Engineer: The target is a DUF1801 domain-containing protein from a Euryarchaeota archaeon, possibly just one domain of it. The binder is an antibody Fv, numbered sequentially along each chain.

Target: MKNDKFVFLWSQIVELVKLECEGLNIIREQPGDLRIETLEGRPFVTIRIQRRHVGVYLLPLYYHQHLITKYIDELRKGKTTLYFTQNTNVDEVEIRNLIQNCRTMIGRY

Starting binder: VH: EVKLLESGGGLVQPGGSLKLSCAASGFTFSKSIMNWVRQAPGKGLEWIGEIMPFGGLTNYTPSLKDKFIISRDNAKNTLYLQMIKVRSEDTALYYCVREGNGRPSYMSWGQGTLVTVSA VL: QAVVTQESALTTSPGETVTLTCRSSTGAVTTDHYANWVQEKPDHLFTGLIGGTSNRNPGVPARFSGSLIGDKAALTITGAQTEDEAIYFCALYLDNNWVFGGGTKLTVL

Predicted structure:
């Protein structure tokens, strides 16, 4: 069953994230599932609609925990995954800064 | 051509504070990871820490994290190092170091500024 | 706390090939550690030579090359010259920190 209640949230997050991913490889783009890799084919960010949330998966965070602010840590489940729900305050500056800094880590993971 | 010019060094008494600056040009400072490195007299190199281009995020050598505050002003192309409650062991040349963005990633060094901690 | 180890001193002659090594207490050095090589000449003049294991900085002579040899990072000077007499530091990115080795004093006789 497709979970349509997260489509707006997913689209909002995708627009923020894609702005900072120019020149990277989009390997999947369909409603509810965005996957971007580095030019070397290493995963960078995946944004998916899940049953109870929108998940943002950032492989650079596994290697670079120092990129995590207090706002990001409150969204985090495990090392690399951010959980967004309908009740999440989406802080655009925090998200853009995170993606930009993760991008500077390309070549370091 | 990358240029890094440190300033603000000098004589400071133990327990004092000092703020170093690094003026940067010849590259996109606002998109570069910046670092401070020091060399005490007769010693090797010690990495102090780095600051990310965005959001003011810093990362320090663990033993040094309470002694220094790294900051940057991207509008002025300037990197800063705030030294807190200095001790004689903090006497060193302090270097501003730029990491290149993307590939290849290589370091560019300033000439250093001398901090002398003496009573 | 990670330790990066280099030879304390090496001696070579003009025209000879010399290799300096850089090892980590945490295990094998890989490309994920982004080995950097820096030359220190008299009056504390530091010049970056190599970054990202093998990438020469702009203006660095081609006789300098970086590589991985076994479990170590290596700096090779092919056809050493008298002006190459210097102290050479390596730095490895280990657990989100740059860690410098103790430096190798290279004498060219």
């Amino acid at each position: 069953m497709k979970n349509d209640k997260f489509v707006f949230l997913w689209s909002q997050i995708v627009e923020l994230v894609k702005l900072e991913c120019e020149g990277l490889n989009i390997i999947r783009e369909q409603p509810g599932d965005l996957r971007i890799e580095t030019l070397e084919g290493r995963p960078f960010v995946t944004i998916r609609i899940q049953r109870r949330h929108v998940g943002v998966y950032l492989l650079p965070l596994y290697y670079h925990q120092h990129l995590i602010t207090k706002y990001i840590d409150e969204l985090r489940k495990g090392k690399t995954t951010l959980y967004f729900t309908q009740n999440t305050n989406v802080d655009e500056v925090e998200i853009r800064n995170l993606i930009q800094n993760c991008r500077t880590m390309i070549g370091r993971y | 051509e990358v240029k890094l010019l440190e300033s603000g060094g000098g004589l400071v008494q133990p327990g004092g504070s000092l703020k170093l600056s690094c003026a940067a040009s010849g590259f996109t400072f606002s998109k570069s990871i910046m670092n401070w490195v020091r060399q005490a007299p007769g010693k090797g190199l010690e990495w102090i820490g780095e600051i990310m281009p965005f959001g003011g995020l810093t990362n320090y050598t663990p033993s040094l994290k309470d002694k220094f505050i790294i900051s940057r002003d991207n509008a002025k192309n300037t990197l800063y190092l705030q030294m807190i409650k200095v001790r004689s062991e903090d006497t060193a040349l302090y270097y501003c170091v730029r990491e290149g963005n993307g590939r290849p990633s290589y370091m560019s060094w300033g000439q250093g500024t001398l901090v002398t901690v003496s009573a | 706390q990670a330790v990066v180890t280099q030879e304390s001193a090496l001696t070579t002659s003009p025209g000879e090939t010399v290799t300096l090594t850089c090892r980590s207490s945490t295990g094998a050095v890989t490309t994920d550690h982004y080995a950097n090589w820096v030359q220190e000449k008299p009056d504390h003049l530091f010049t970056g030579l190599i970054g990202g294991t093998s990438n020469r900085n702009p203006g660095v002579p081609a006789r300098f090359s970086g590589s991985l040899i076994g479990d170590k990072a290596a700096l090779t000077i092919t056809g050493a010259q008298t002006e190459d007499e210097a102290i050479y530091f390596c730095a490895l990115y280990l657990d989100n920190n740059w860690v410098f080795g103790g430096g190798t004093k290279l004498t060219v006789l």

Where is the site?

Analyst: It spans helical residues around Leu67 and from Asn97 to Met105, plus loop residues including His64, Arg108 and Tyr109. All structures and binding effects here are computed predictions, not experimental measurements.

Engineer: The first round changes heavy Ile33 to Met and Pro53 to Phe, both at target Thr104; heavy Phe54 to Arg, at Asn97, Gln100 and Asn101; and light Tyr93 to Arg, at His64 and Arg108. What happens to binding?

Analyst: It likely drops sharply, and no reliable pose emerges. Crowding near Thr104 or repulsion from Arg108 could contribute, but no single substitution can be blamed.

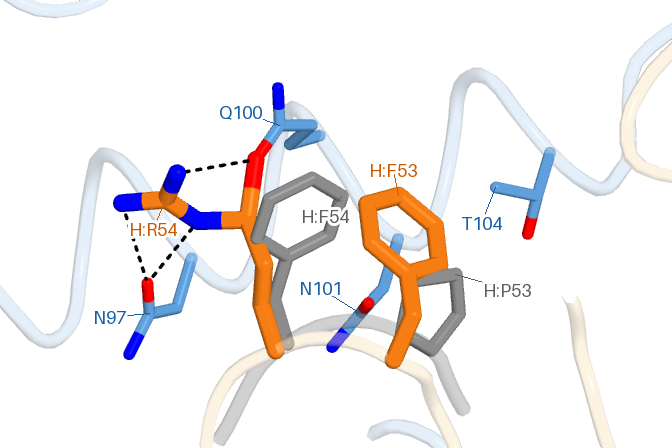
Heavy Phe54 to Arg and Pro53 to Phe near target Asn97, Gln100, Asn101 and Thr104, with old side chains gray, new ones orange and target residues blue. These views use one predicted model apiece and draw its polar contacts as dashes; the text counts only contacts that most of the models share.

Engineer: Light Tyr34 lies against target Arg108 and hydrogen-bonds to the backbone there and at Tyr109. How would binding shift with Tyr34 to His?

Analyst: It would probably not shift. Histidine still touches Arg108 and bonds to the Gly107 backbone instead, apparently an even trade.

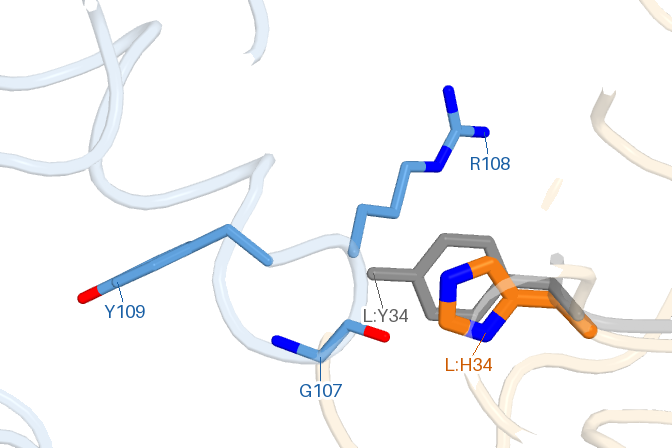
Light Tyr34 to His beside target Gly107, Arg108 and Tyr109.

Engineer: Take heavy Ile33 to Trp, Phe54 to Tyr, Asn59 to Phe and Arg103 to Lys. The first two meet the helix carrying Thr104, Asn59 grazes target His66, and Arg103 forms a salt bridge with Glu40. Up, down, or flat?

Analyst: Far down, as predicted, with no dependable pose. The added aromatic bulk may not fit, though the individual effects are unresolved.

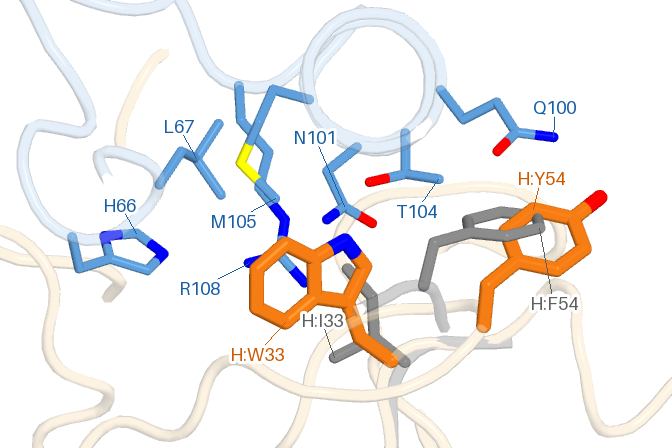
Heavy Phe54 to Tyr and Ile33 to Trp, overlaid on the earlier pose near target Gln100, Asn101, Thr104 and Met105.

Engineer: Heavy Met52 nestles against target Leu67, Asn101 and Met105. What does Met52 to Leu do?

Analyst: Binding likely goes down, and the pose becomes uncertain. Branched leucine may fit poorly where flexible methionine can adapt.

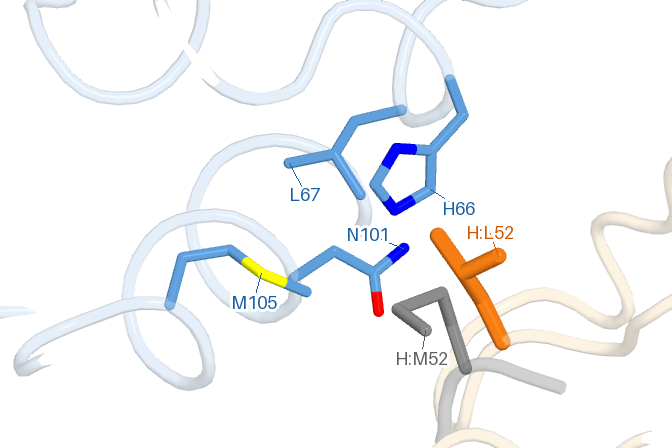
Heavy Met52 to Leu near target Leu67, Asn101 and Met105.

Engineer: Back to light Tyr34, with its contacts at target Arg108 and Tyr109. How would binding shift with Tyr34 to Ser?

Analyst: It would probably strengthen greatly, making this the baseline. Serine only brushes Arg108, but light Asp32 now meets Arg108 and Tyr109, and light Tyr93 reaches Met105. Removing the ring, which histidine does not do, may let these neighbors settle closer.

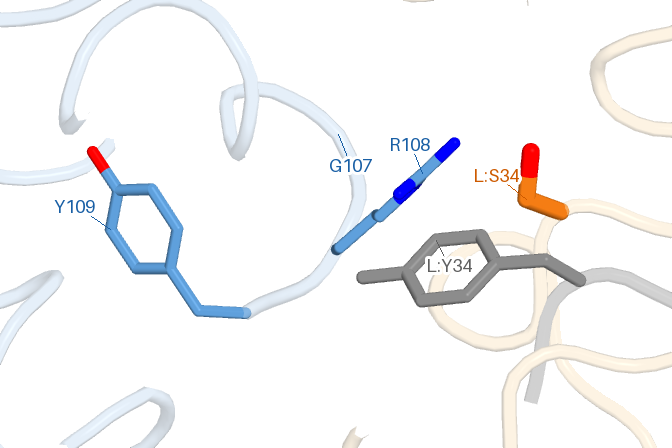
Light Tyr34 to Ser beside target Gly107, Arg108 and Tyr109.

Engineer: With light Asp32 resting against target Arg108 and Tyr109, is Asp32 to Asn up, down, or flat?

Analyst: Flat, by prediction. Asparagine keeps those contacts and adds a hydrogen bond to the Tyr109 backbone. The negative charge seems dispensable.

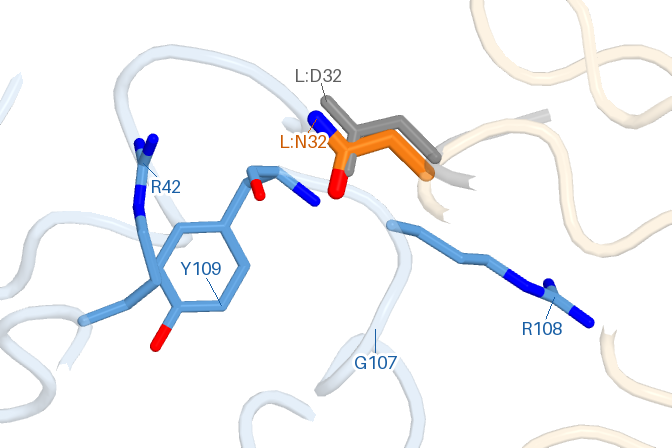
Light Asp32 to Asn near target Arg42, Arg108 and Tyr109.

Engineer: Light Asn96 starts out touching target His66 and hydrogen-bonding to His64 and the Tyr63 backbone. What happens with Asn96 to Ile?

Analyst: Binding likely stays put. Isoleucine keeps only the His66 contact, and light Tyr93 loses Met105. Those hydrogen bonds may be worth little more than bonds to water.

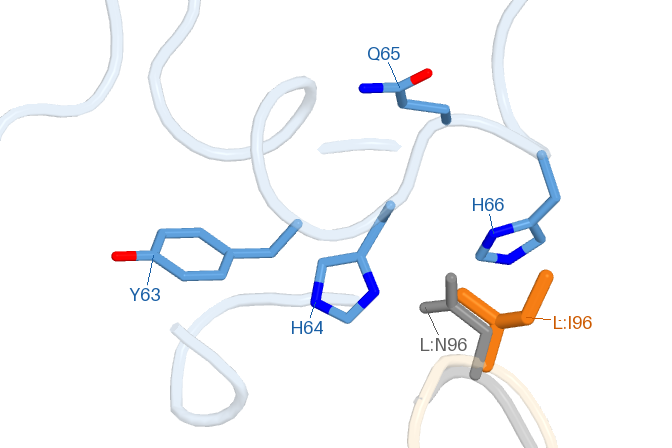
Light Asn96 to Ile near target Tyr63, His64 and His66.

Engineer: Heavy Leu57 covers target Leu67 and Thr69. Would Leu57 to Ile shift binding?

Analyst: Probably not. Isoleucine keeps Leu67 and trades Thr69 for His66, suggesting that either hydrophobic shape serves.

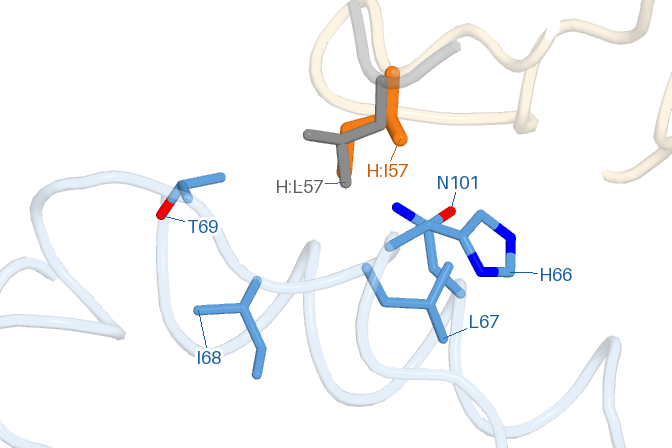
Heavy Leu57 to Ile near target His66, Leu67 and Thr69.

Engineer: Heavy Ile33 leans on target Thr104. Up, down, or flat for Ile33 to Pro?

Analyst: Up, the prediction says, and it becomes the baseline alongside light Ser34. Proline still meets Thr104, while heavy Met52 loses Asn101. The contacts don't explain the gain; proline may steady the loop.

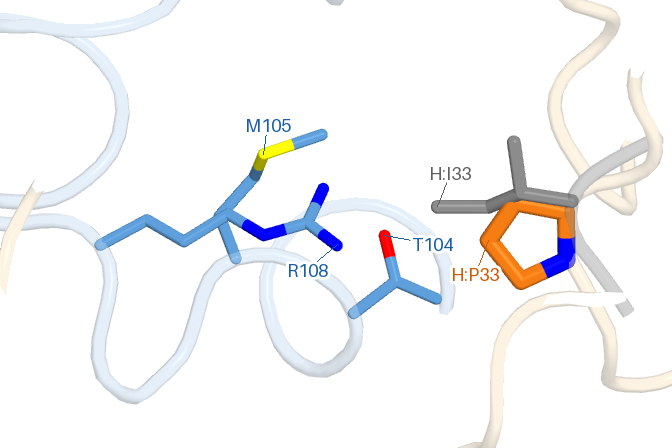
Heavy Ile33 to Pro near target Thr104, Met105 and Arg108.

Engineer: Heavy Met52 now touches target Leu67 and Met105. What happens with Met52 to Tyr?

Analyst: Binding likely falls steeply. Tyrosine keeps both contacts, though light Tyr93 loses Met105. Together with leucine, this suggests a space that suits a slender, flexible chain.

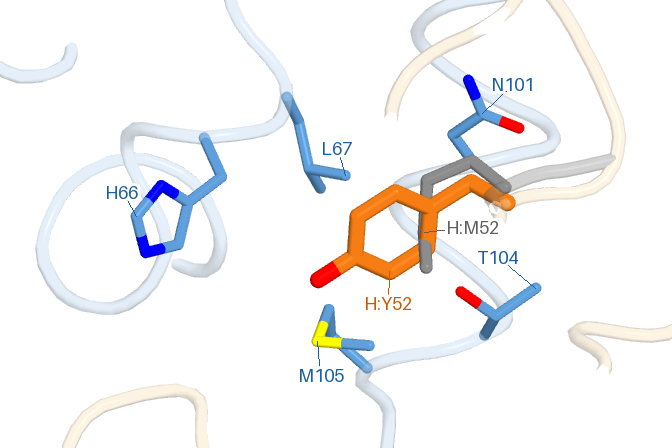
Heavy Met52 to Tyr near target Leu67, Asn101 and Met105.

Engineer: Heavy Phe54 lies along target Asn97 and Gln100, its backbone bonded to Asn101. How would Phe54 to Gln shift binding?

Analyst: It would probably hold steady. Glutamine preserves those contacts and hydrogen-bonds to Gln100, while heavy Met52 regains Asn101. This polar surface seems to accept an amide as readily as a ring.

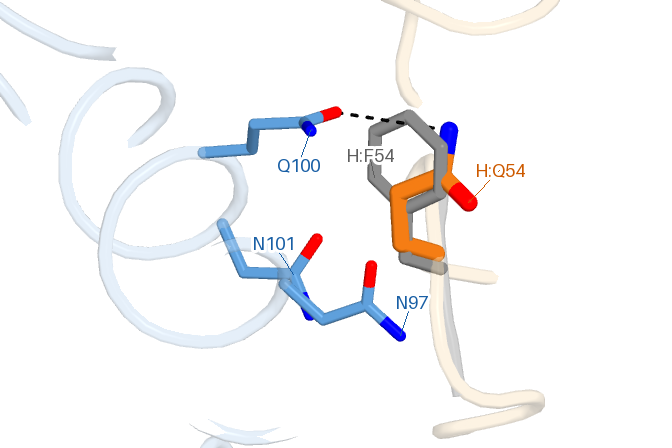
Heavy Phe54 to Gln beside target Asn97, Gln100 and Asn101.

Engineer: Heavy Pro53 sits against target Thr104. Is Pro53 to His up, down, or flat?

Analyst: Far down, by prediction. Histidine hydrogen-bonds to Asn97, Gln100 and Asn101, but heavy Phe54 moves toward Val93 and Glu94, losing Gln100 and its backbone bond to Asn101. Light Asp32 also loses Arg108. The new bonds probably cannot repay that displacement.

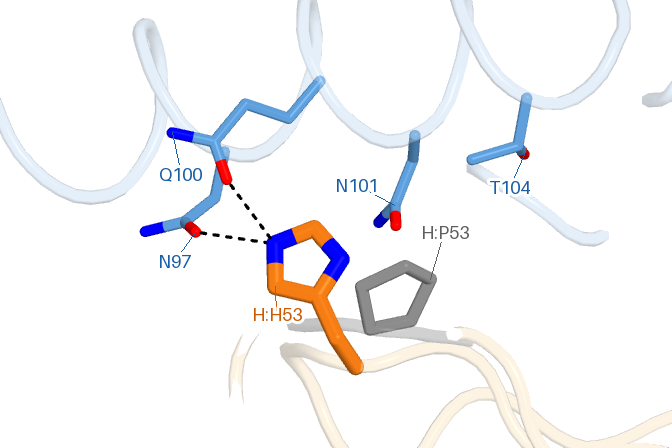
Heavy Pro53 to His near target Asn97, Gln100, Asn101 and Thr104.

Engineer: Heavy Asn59 now contacts target His66. What happens with Asn59 to Tyr?

Analyst: Binding likely goes down a long way. Tyrosine still meets His66, but heavy Leu57 loses Thr69, and light Asp32 leaves Arg108 for a salt bridge with Arg42. The larger ring may tilt the binder.

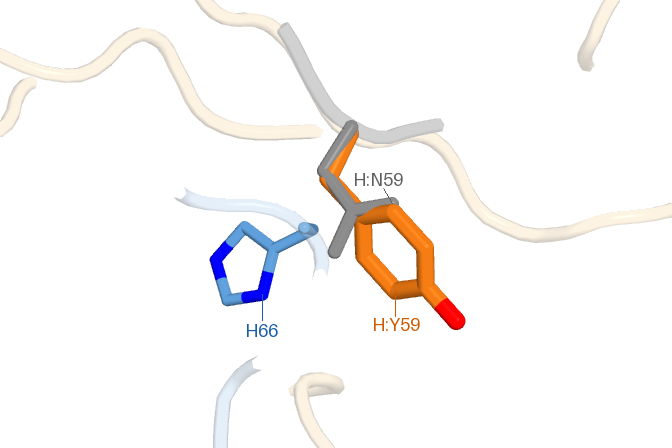
Heavy Asn59 to Tyr beside target His66.

Engineer: Consider heavy Met52 to Pro, at target Leu67 and Met105; heavy Phe54 to Thr, at Asn97, Gln100 and Asn101; heavy Glu99 to Leu, at the salt bridge to Arg108; and light Tyr93 to Leu, at Met105 and Arg108. How would binding shift?

Analyst: It would likely weaken severely, and the pose is unresolved. Leucine cannot balance Arg108's charge, but that is only one possible cause.

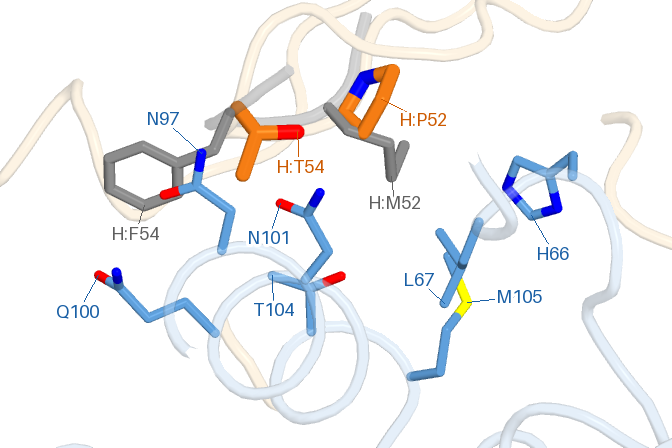
Heavy Met52 to Pro and Phe54 to Thr, overlaid on the earlier pose near target Leu67, Asn97, Gln100, Asn101 and Met105.

Engineer: The baseline still has heavy Phe54 along target Asn97 and Gln100. Up, down, or flat for Phe54 to Ile?

Analyst: Down, as modelled. Isoleucine keeps Asn97 and the backbone bond to Asn101 but loses Gln100. It probably lacks the reach of phenylalanine and glutamine.

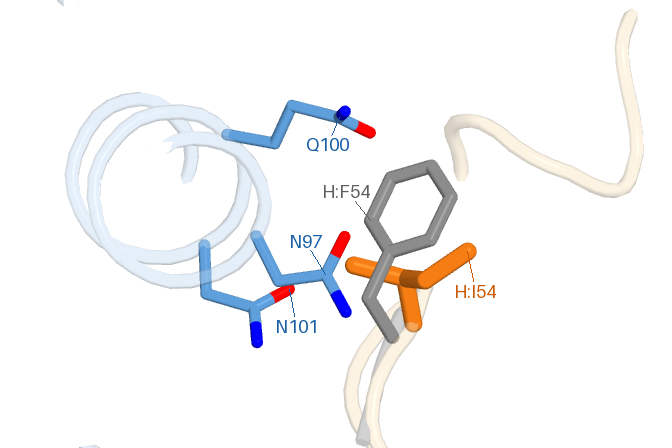
Heavy Phe54 to Ile beside target Asn97, Gln100 and Asn101.

Engineer: This round combines heavy Ser32 to Tyr, which starts without a steady contact; heavy Phe54 to Gln, at target Asn97, Gln100 and Asn101; light Asp32 to Asn, at Arg108 and Tyr109; and light Asn96 to Gly, at His64 and His66. What happens?

Analyst: Binding likely goes up, and all four are kept. Heavy Gln54 hydrogen-bonds to Gln100, and light Asn32 to the Tyr109 backbone. Heavy Tyr32 has no lasting contact, and light Gly96 only skims His66. Elsewhere, the heavy Gly100 backbone bonds to Arg108, light Ser34 closes on Arg108, and light Tyr93 bonds to His66, while heavy Met52 loses Met105. The fit may improve collectively, but Gln54 and Asn32 are each neutral alone and the others are never isolated, so none earns the credit.

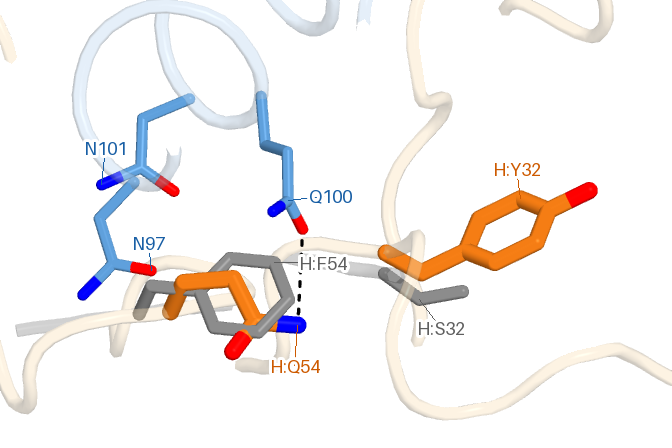
Heavy Phe54 to Gln and Ser32 to Tyr, with target Asn97, Gln100 and Asn101.

Engineer: Which design comes out best?

Analyst: That last one, with a confidently modelled interface and far better predicted binding than the start. It carries heavy Tyr32, Pro33 and Gln54, and light Asn32, Ser34 and Gly96.

Final binder: VH: EVKLLESGGGLVQPGGSLKLSCAASGFTFSKYPMNWVRQAPGKGLEWIGEIMPQGGLTNYTPSLKDKFIISRDNAKNTLYLQMIKVRSEDTALYYCVREGNGRPSYMSWGQGTLVTVSA VL: QAVVTQESALTTSPGETVTLTCRSSTGAVTTNHSANWVQEKPDHLFTGLIGGTSNRNPGVPARFSGSLIGDKAALTITGAQTEDEAIYFCALYLDGNWVFGGGTKLTVL

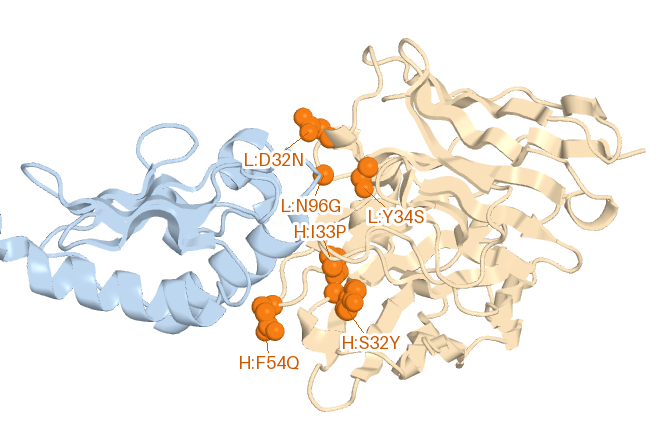
The final complex, with the target pale blue, the binder pale orange and side chains that differ from the start as orange spheres.

Engineer: So what does this target want from a binder?

Analyst: The predictions favor surrounding target Arg108 with acidic heavy Glu99, the heavy Gly100 backbone, aromatic light Tyr93, Asn or Asp at light 32, and a small serine at light 34. Glu99 and Tyr93 are never changed alone, so their importance is inferred from contacts.

Against target Thr104, they favor prolines at heavy 33 and 53. Heavy 54 does best with Gln or Phe, reaching Gln100 while its backbone holds Asn101. Target Leu67 suits flexible methionine at heavy 52 and Leu or Ile at heavy 57. Light 96 appears tolerant.

They disfavor rings at light 34, Leu or Tyr at heavy 52, His at heavy 53, Ile at heavy 54 and Tyr at heavy 59. Above all, avoid gaining hydrogen bonds or bulk at the cost of displacing neighboring contacts.